# Designing a minibinder for ECF RNA polymerase sigma factor SigL

The target, SigL from bacterium BMS3Bbin02: MITLNHRPMTSDDLLSQRGEDLRDTSDQIRQFVSRDYGKVVAAVGAATGDRDAAQDGVQTALLKVIGDGHKPDQLAAWVTVVAINEVRQVHRRRKTEQRVTERPADTTTQPIEGIAAATDLYAAIADLPERQREIVLMFYYLDTSVTDIAAAMKISSGTVKTQLHRARATMATRLGINEQGAT

The starting binder: MSEDEKIEEFYRKLKEAKGDPKKRLKIAFEFLRKEGTDDEAEEAIEIIREFIKVVMGEVFFLN

Co-folded model of the target and the binder:
Amino acid sequence: MITLNHRPMTSDDLLSQRGEDLRDTSDQIRQFVSRDYGKVVAAVGAATGDRDAAQDGVQTALLKVIGDGHKPDQLAAWVTVVAINEVRQVHRRRKTEQRVTERPADTTTQPIEGIAAATDLYAAIADLPERQREIVLMFYYLDTSVTDIAAAMKISSGTVKTQLHRARATMATRLGINEQGAT
Amino acid sequence: MSEDEKIEEFYRKLKEAKGDPKKRLKIAFEFLRKEGTDDEAEEAIEIIREFIKVVMGEVFFLN
């Protein structure tokens, strides 16, 4: 157990970037960590229901994405998808070992009154099927395009659009917005 | 109803819903049910984005 660091593959893996500097890739990763990291952790926590595991999952996912080389400006989508899988793996491991250490905290609280609309929308997102919830968070919260979501999740753009459409219908119903009685 | 009439009604409803986040969200969701044109869809998409970013910031920030 020696080589702990996944040294970024430098020029040998990315020689195709003739006009770009490998130092730019390192700067983009640093910028992701400083600007996007918190949002990605929040999205993974919301998608999996486990904010504590989300931090570890995102850190692990980031290391995997960097070690695989070519990183476009879309690190957030790739890291999010991989991190969700990491957290799900943790959940399966806990279930198999039957650890009873989990305590749900109901004191997410709201020191401010009048957040009912915000709370309703958050609950509607939390009630989405997991695949739809992931896509909604990437598309609306992380500003990830349909194309990039599709690439990160390895599904078609048409599937992403269909899932977004269904998610919006479900959220609208949960919010009391859906008035399609006219059919 | 023509596309222009649907767009004008969308913006009129948004004006009337100024200051009412729930109504604005409803208008955006209703507009997107039909997967309208990309231009009008983008405005409604941005409204939903704004609300989701606020929701996530409130829940995450206020903890």

All structures and binding effects here are computed predictions that have not been tested by experiment.

## 1. What does F51→Y do?

Binder F51, in helix 3, only grazes target L121. The mutation is predicted to boost binding, and this variant becomes the working design. Y51 rests against L121, and binder I52, F60 and F61 also gain contacts. A better seating of the helix may explain the improvement.

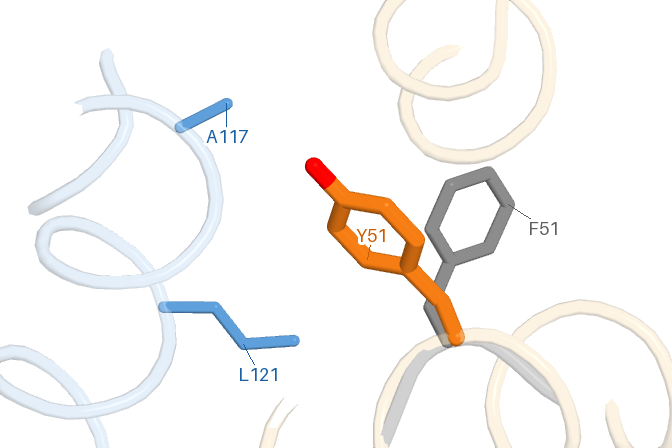
F51→Y near target A117 and L121, with the old side chain gray, the new one orange and target residues blue. Here and below, any dashes link polar atoms that lie close in one sampled model; the description keeps to bonds found in a majority of the models.

## 2. What follows from L25→F and D38→E?

Binder L25, in helix 2, brushes target L175, while D38, in helix 3, has no lasting contact. Together the mutations are predicted to boost binding, so both enter the working design. F25 lies against target L121 and L175, and E38 stays free. The larger ring plausibly covers these greasy leucines better, though neither mutation is tried alone.

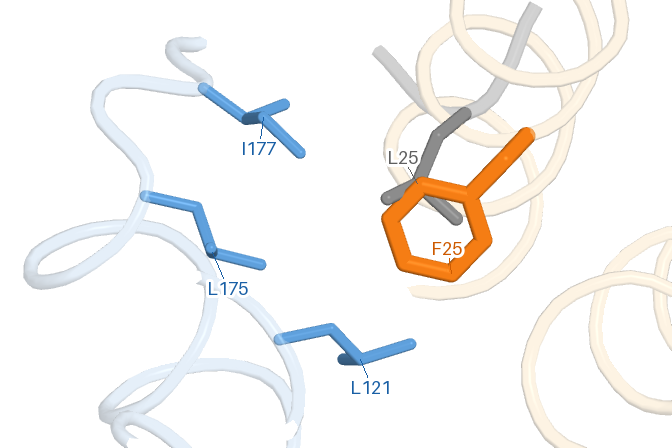
L25→F with target L121, L175 and I177.

## 3. How do R33→Q and R49→N fare?

Binder R33, in helix 2, touches target A172. R49, in helix 3, hydrogen-bonds to the backbone of target F139, leans on Y140 and forms a salt bridge with D143. This variant is predicted to diminish binding sharply and is dropped. No reliable bound arrangement emerges. Asparagine lacks arginine's reach and charge, making R49→N the likelier cause, but R33→Q may contribute.

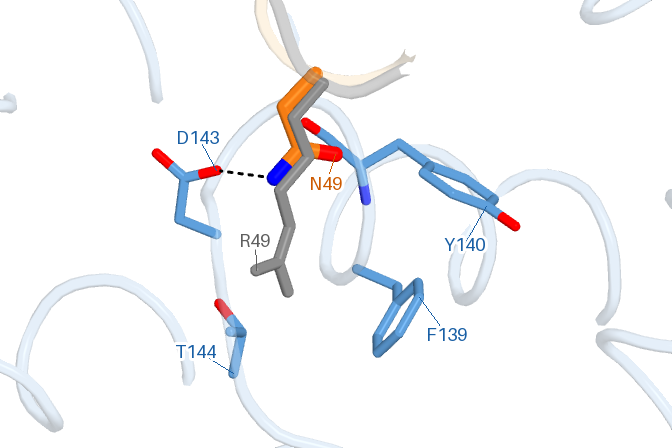
R49→N with target F139, Y140, D143 and T144.

## 4. What about F25→Y with E30→D?

Binder F25 contacts target L121 and L175, and E30, also in helix 2, contacts I177. Predicted binding is about the same, and the working design stands. Y25 and D30 keep those partners, suggesting room for a hydroxyl on the ring and for a shorter acid.

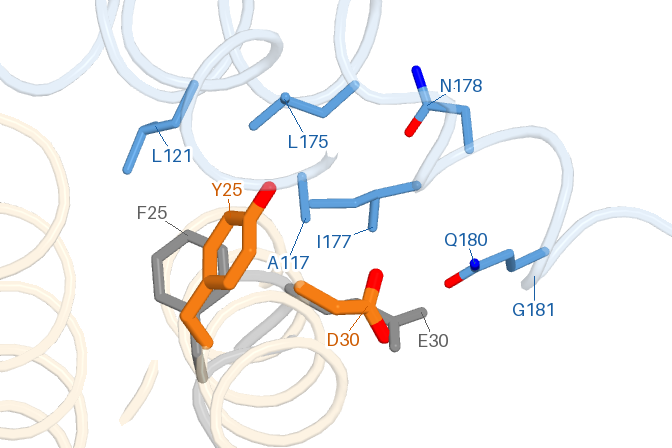
F25→Y and E30→D with target residues including L121, L175 and I177.

## 5. What happens with E38→W and L62→F?

Binder E38 has no steady partner, and L62, in the tail, skims target I115. The pair is predicted to leave binding essentially unchanged and is not kept. W38 reaches target K161, while F62 just brushes G114. Extra bulk at these margins seems to add little.

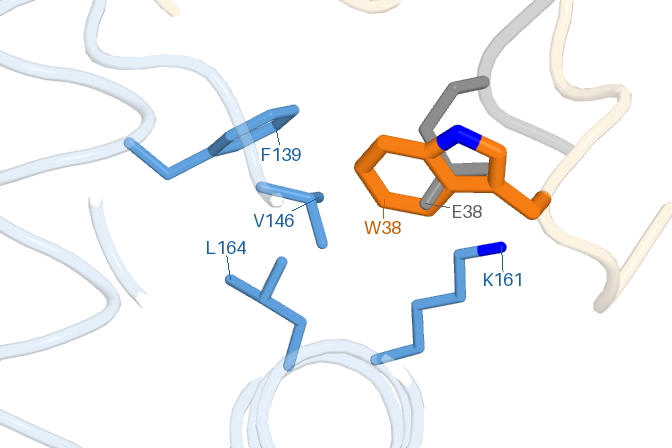
E38→W with target F139, V146, K161 and L164.

## 6. How do K22→L and F25→H play out?

In binder helix 2, K22 lightly touches target D120, while F25 covers L121 and L175. A large drop in binding is predicted, so neither mutation stays. L22 meets target A117, but H25 holds no steady contact. Histidine is probably too polar for a patch that accepts leucine, phenylalanine and tyrosine, although K22→L could share the blame.

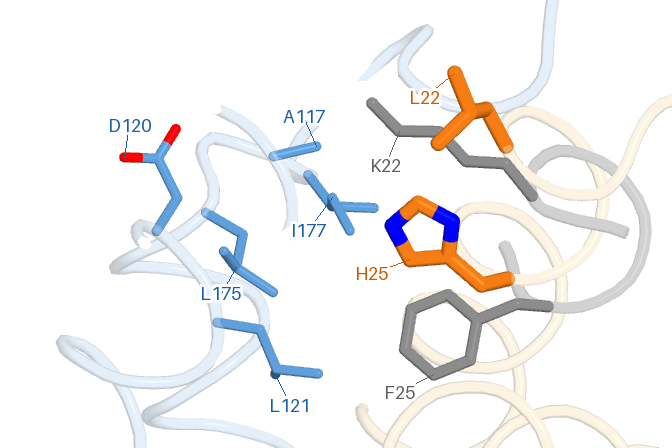
K22→L and F25→H with target A117, D120, L121, L175 and I177.

## 7. What does K22→Q change?

Binder K22 again starts in slight contact with target D120. The mutation is predicted to make little difference to binding, and the working design keeps K22. Q22 merely skims target A117, so the positive charge here appears dispensable.

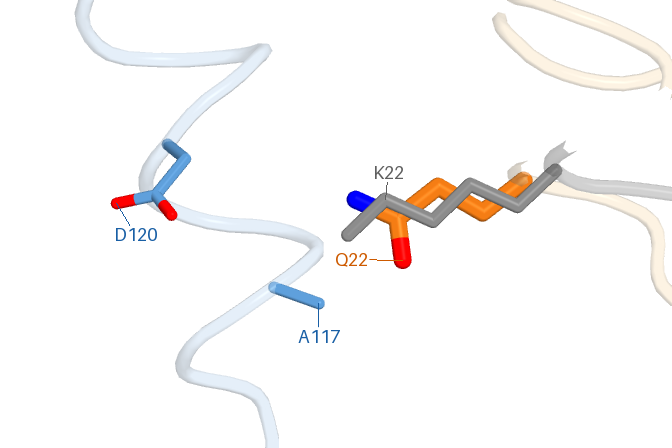
K22→Q with target A117 and D120.

## 8. What comes of F29→L and I48→M?

Binder F29, in helix 2, sits against target R168, M171, A172 and I177, while I48, in helix 3, touches Y140. This combination is predicted to boost binding and becomes the working design. L29 keeps the same partners, and M48 reaches R168 as well as Y140. Binder K22 also gains a salt bridge to target D120. A smaller residue alongside a longer, flexible one may fit more snugly, but their separate contributions are unknown.

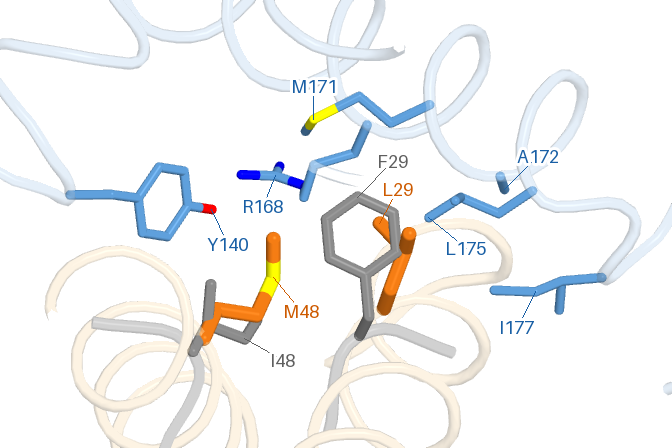
F29→L and I48→M with target Y140, R168, M171, A172, L175 and I177.

## 9. How does the target take I52→F and V59→F?

In binder helix 3, I52 nestles against target Y140 and Y141. V59 touches target Y122, and its backbone hydrogen-bonds to target R51. The two rings are predicted to diminish binding and are discarded. F52 adds target L121, I125 and V136, and F59 adds I115, but the hydrogen bond disappears and binder F60 leaves target G45. The bulk may displace the end of the helix despite the wider contact.

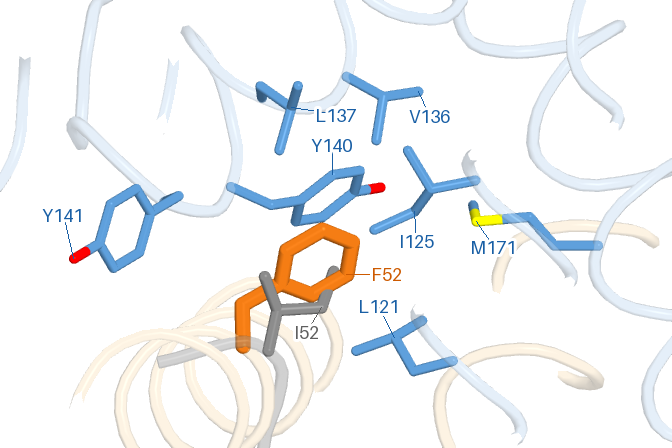
I52→F with target L121, I125, V136, L137, Y140, Y141 and M171.

## 10. What results from K26→F and K34→N?

In binder helix 2, K26 lies on target I177, and K34 has no stable contact. Predicted binding hardly moves, leaving the working design as it is. F26 touches both target L175 and I177, N34 stays free, and binder K22 loses its salt bridge. The gain and loss may cancel, or both may be minor.

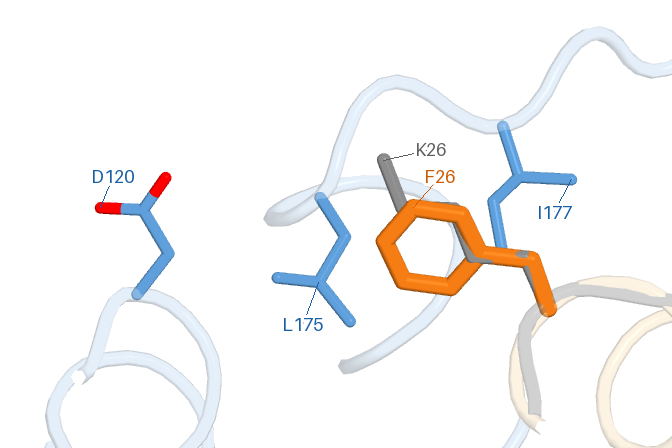
K26→F with target D120, L175 and I177.

## 11. What is the effect of L32→F and V59→A?

Binder L32, in helix 2, rests on target R168, while V59 contacts target Y122 and R51. These mutations are predicted to diminish binding and are set aside. F32 still meets R168, but A59 loses its hold, and binder F60 slips off target G45 and A46. Alanine may be too small to support this end of the helix, though F32 could also play a part.

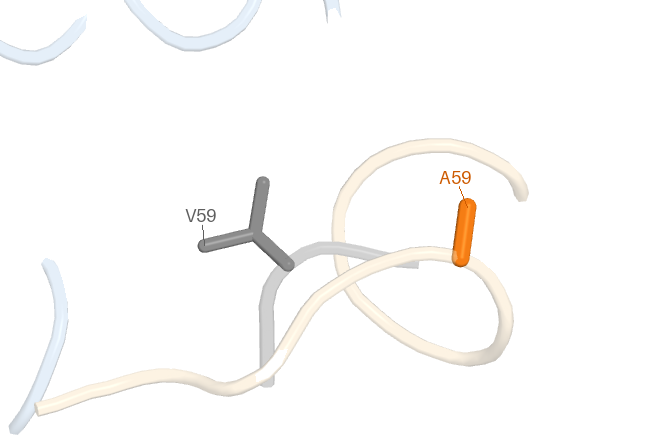
V59→A, with the old binder laid onto the new pose and no target residue close enough to draw.

## 12. What does M56→Y do?

Binder M56, in helix 3, fits among target A42, A46, Y122, L137 and Y141. Tyrosine is predicted to diminish binding, so M56 remains. Y56 gains target I125 but loses A42. Nearby, binder V59 loses its hydrogen bond and F60 leaves target G45. A rigid ring probably suits this pocket less well than flexible methionine.

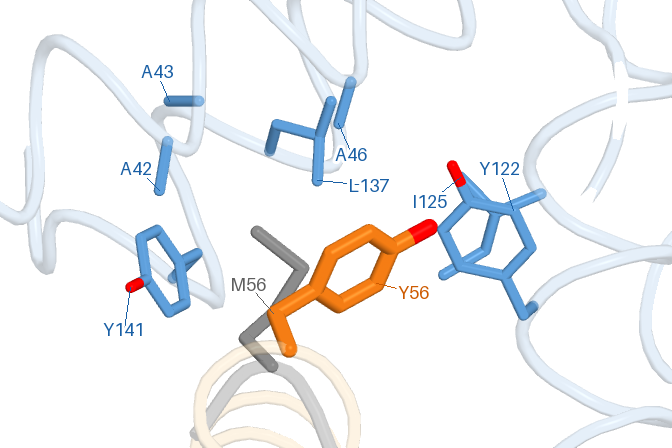
M56→Y with target A42, A43, A46, Y122, I125, L137 and Y141.

## 13. What follows from K13→S?

Binder K13, in helix 1, scarcely reaches target T183. No appreciable change in binding is predicted, and the mutation is not adopted. S13 has no persistent contact, consistent with a position outside the main interface.

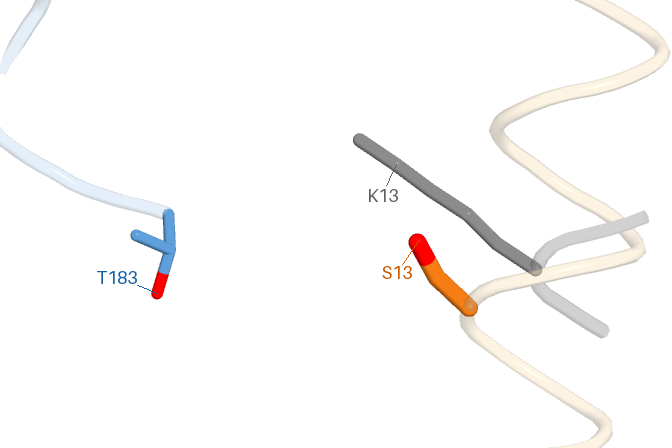
K13→S with target T183.

## 14. How do R33→L and F60→Y fare?

Binder R33 touches target A169 and A172. F60, late in helix 3, contacts target A42, G45, A46, R51 and Y122. The variant is predicted to leave binding roughly level and is not carried forward. L33 trades A172 for R168. Y60 keeps its partners, adds target I112, and hydrogen-bonds to Y122 and the A46 backbone. Those bonds may only repay the cost of removing water from the hydroxyl.

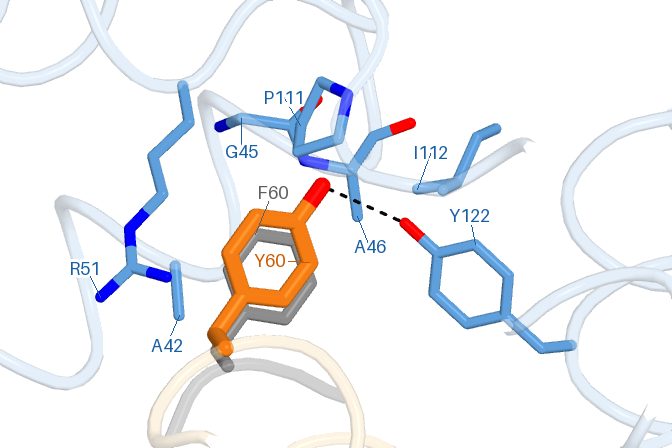
F60→Y with target A42, G45, A46, R51, P111, I112 and Y122.

## 15. What happens with K34→N and V55→N?

Binder K34 has no steady partner, while V55, in helix 3, sits against target T119, L121 and Y122. The pair is predicted to diminish binding and is left out. N34 remains free, N55 only grazes target A118 and L121, and binder M56 loses target A42, A46 and L137. Since K34→N also appears in the neutral variant 10, the likelier cause is a polar amide on a largely hydrophobic surface.

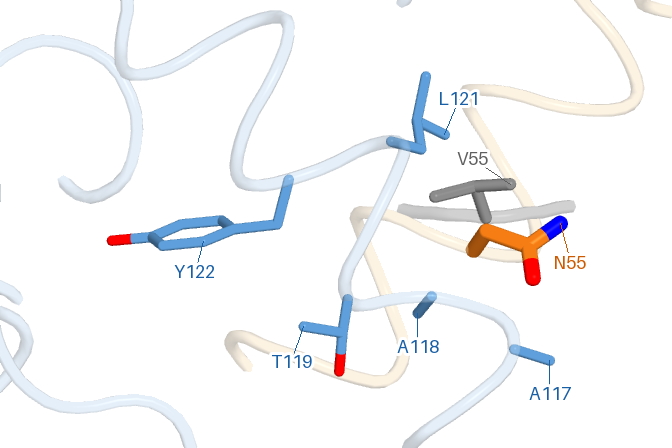
V55→N with target A117, A118, T119, L121 and Y122.

## The final design

The best design is variant 8, which carries L25→F, F29→L, D38→E, I48→M and F51→Y. Together these are predicted to boost binding greatly over the start, with a confidently modeled interface.

Its sequence: MSEDEKIEEFYRKLKEAKGDPKKRFKIALEFLRKEGTEDEAEEAIEIMREYIKVVMGEVFFLN

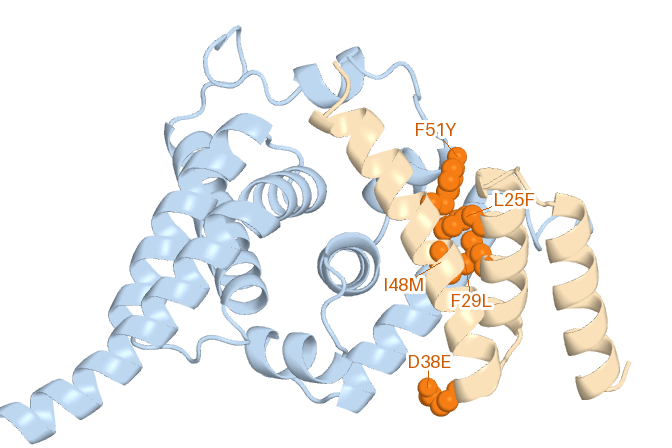
The final complex, with the target pale blue, the binder pale orange and side chains that differ from the start as orange spheres.

## What this target wants from a binder

The predictions favor well-fitted hydrophobic side chains along binder helices 2 and 3. In helix 2, they favor phenylalanine or tyrosine at 25, facing target L121, and leucine at 29, against target R168, M171, A172 and I177, as tried together with methionine at 48.

In helix 3, they favor M48 and I52 on target Y140, Y51 and V55 on target L121, and flexible M56 in the pocket by target L137 and Y141. Beyond that pocket, a medium-sized V59 and an aromatic residue at 60 cover target Y122. The favored design also keeps binder R49 and K53, whose long, positive side chains pair with target D143.

The predictions argue against polar residues at binder 25 or 55, a short neutral residue at 49, rings at 52 or 56, and either a ring or alanine at 59. Apart from M56→Y, these warnings are inferred from paired mutations. Binder positions 13, 26, 30, 34, 38 and 62 appear tolerant, and added contacts alone do not reliably boost predicted binding.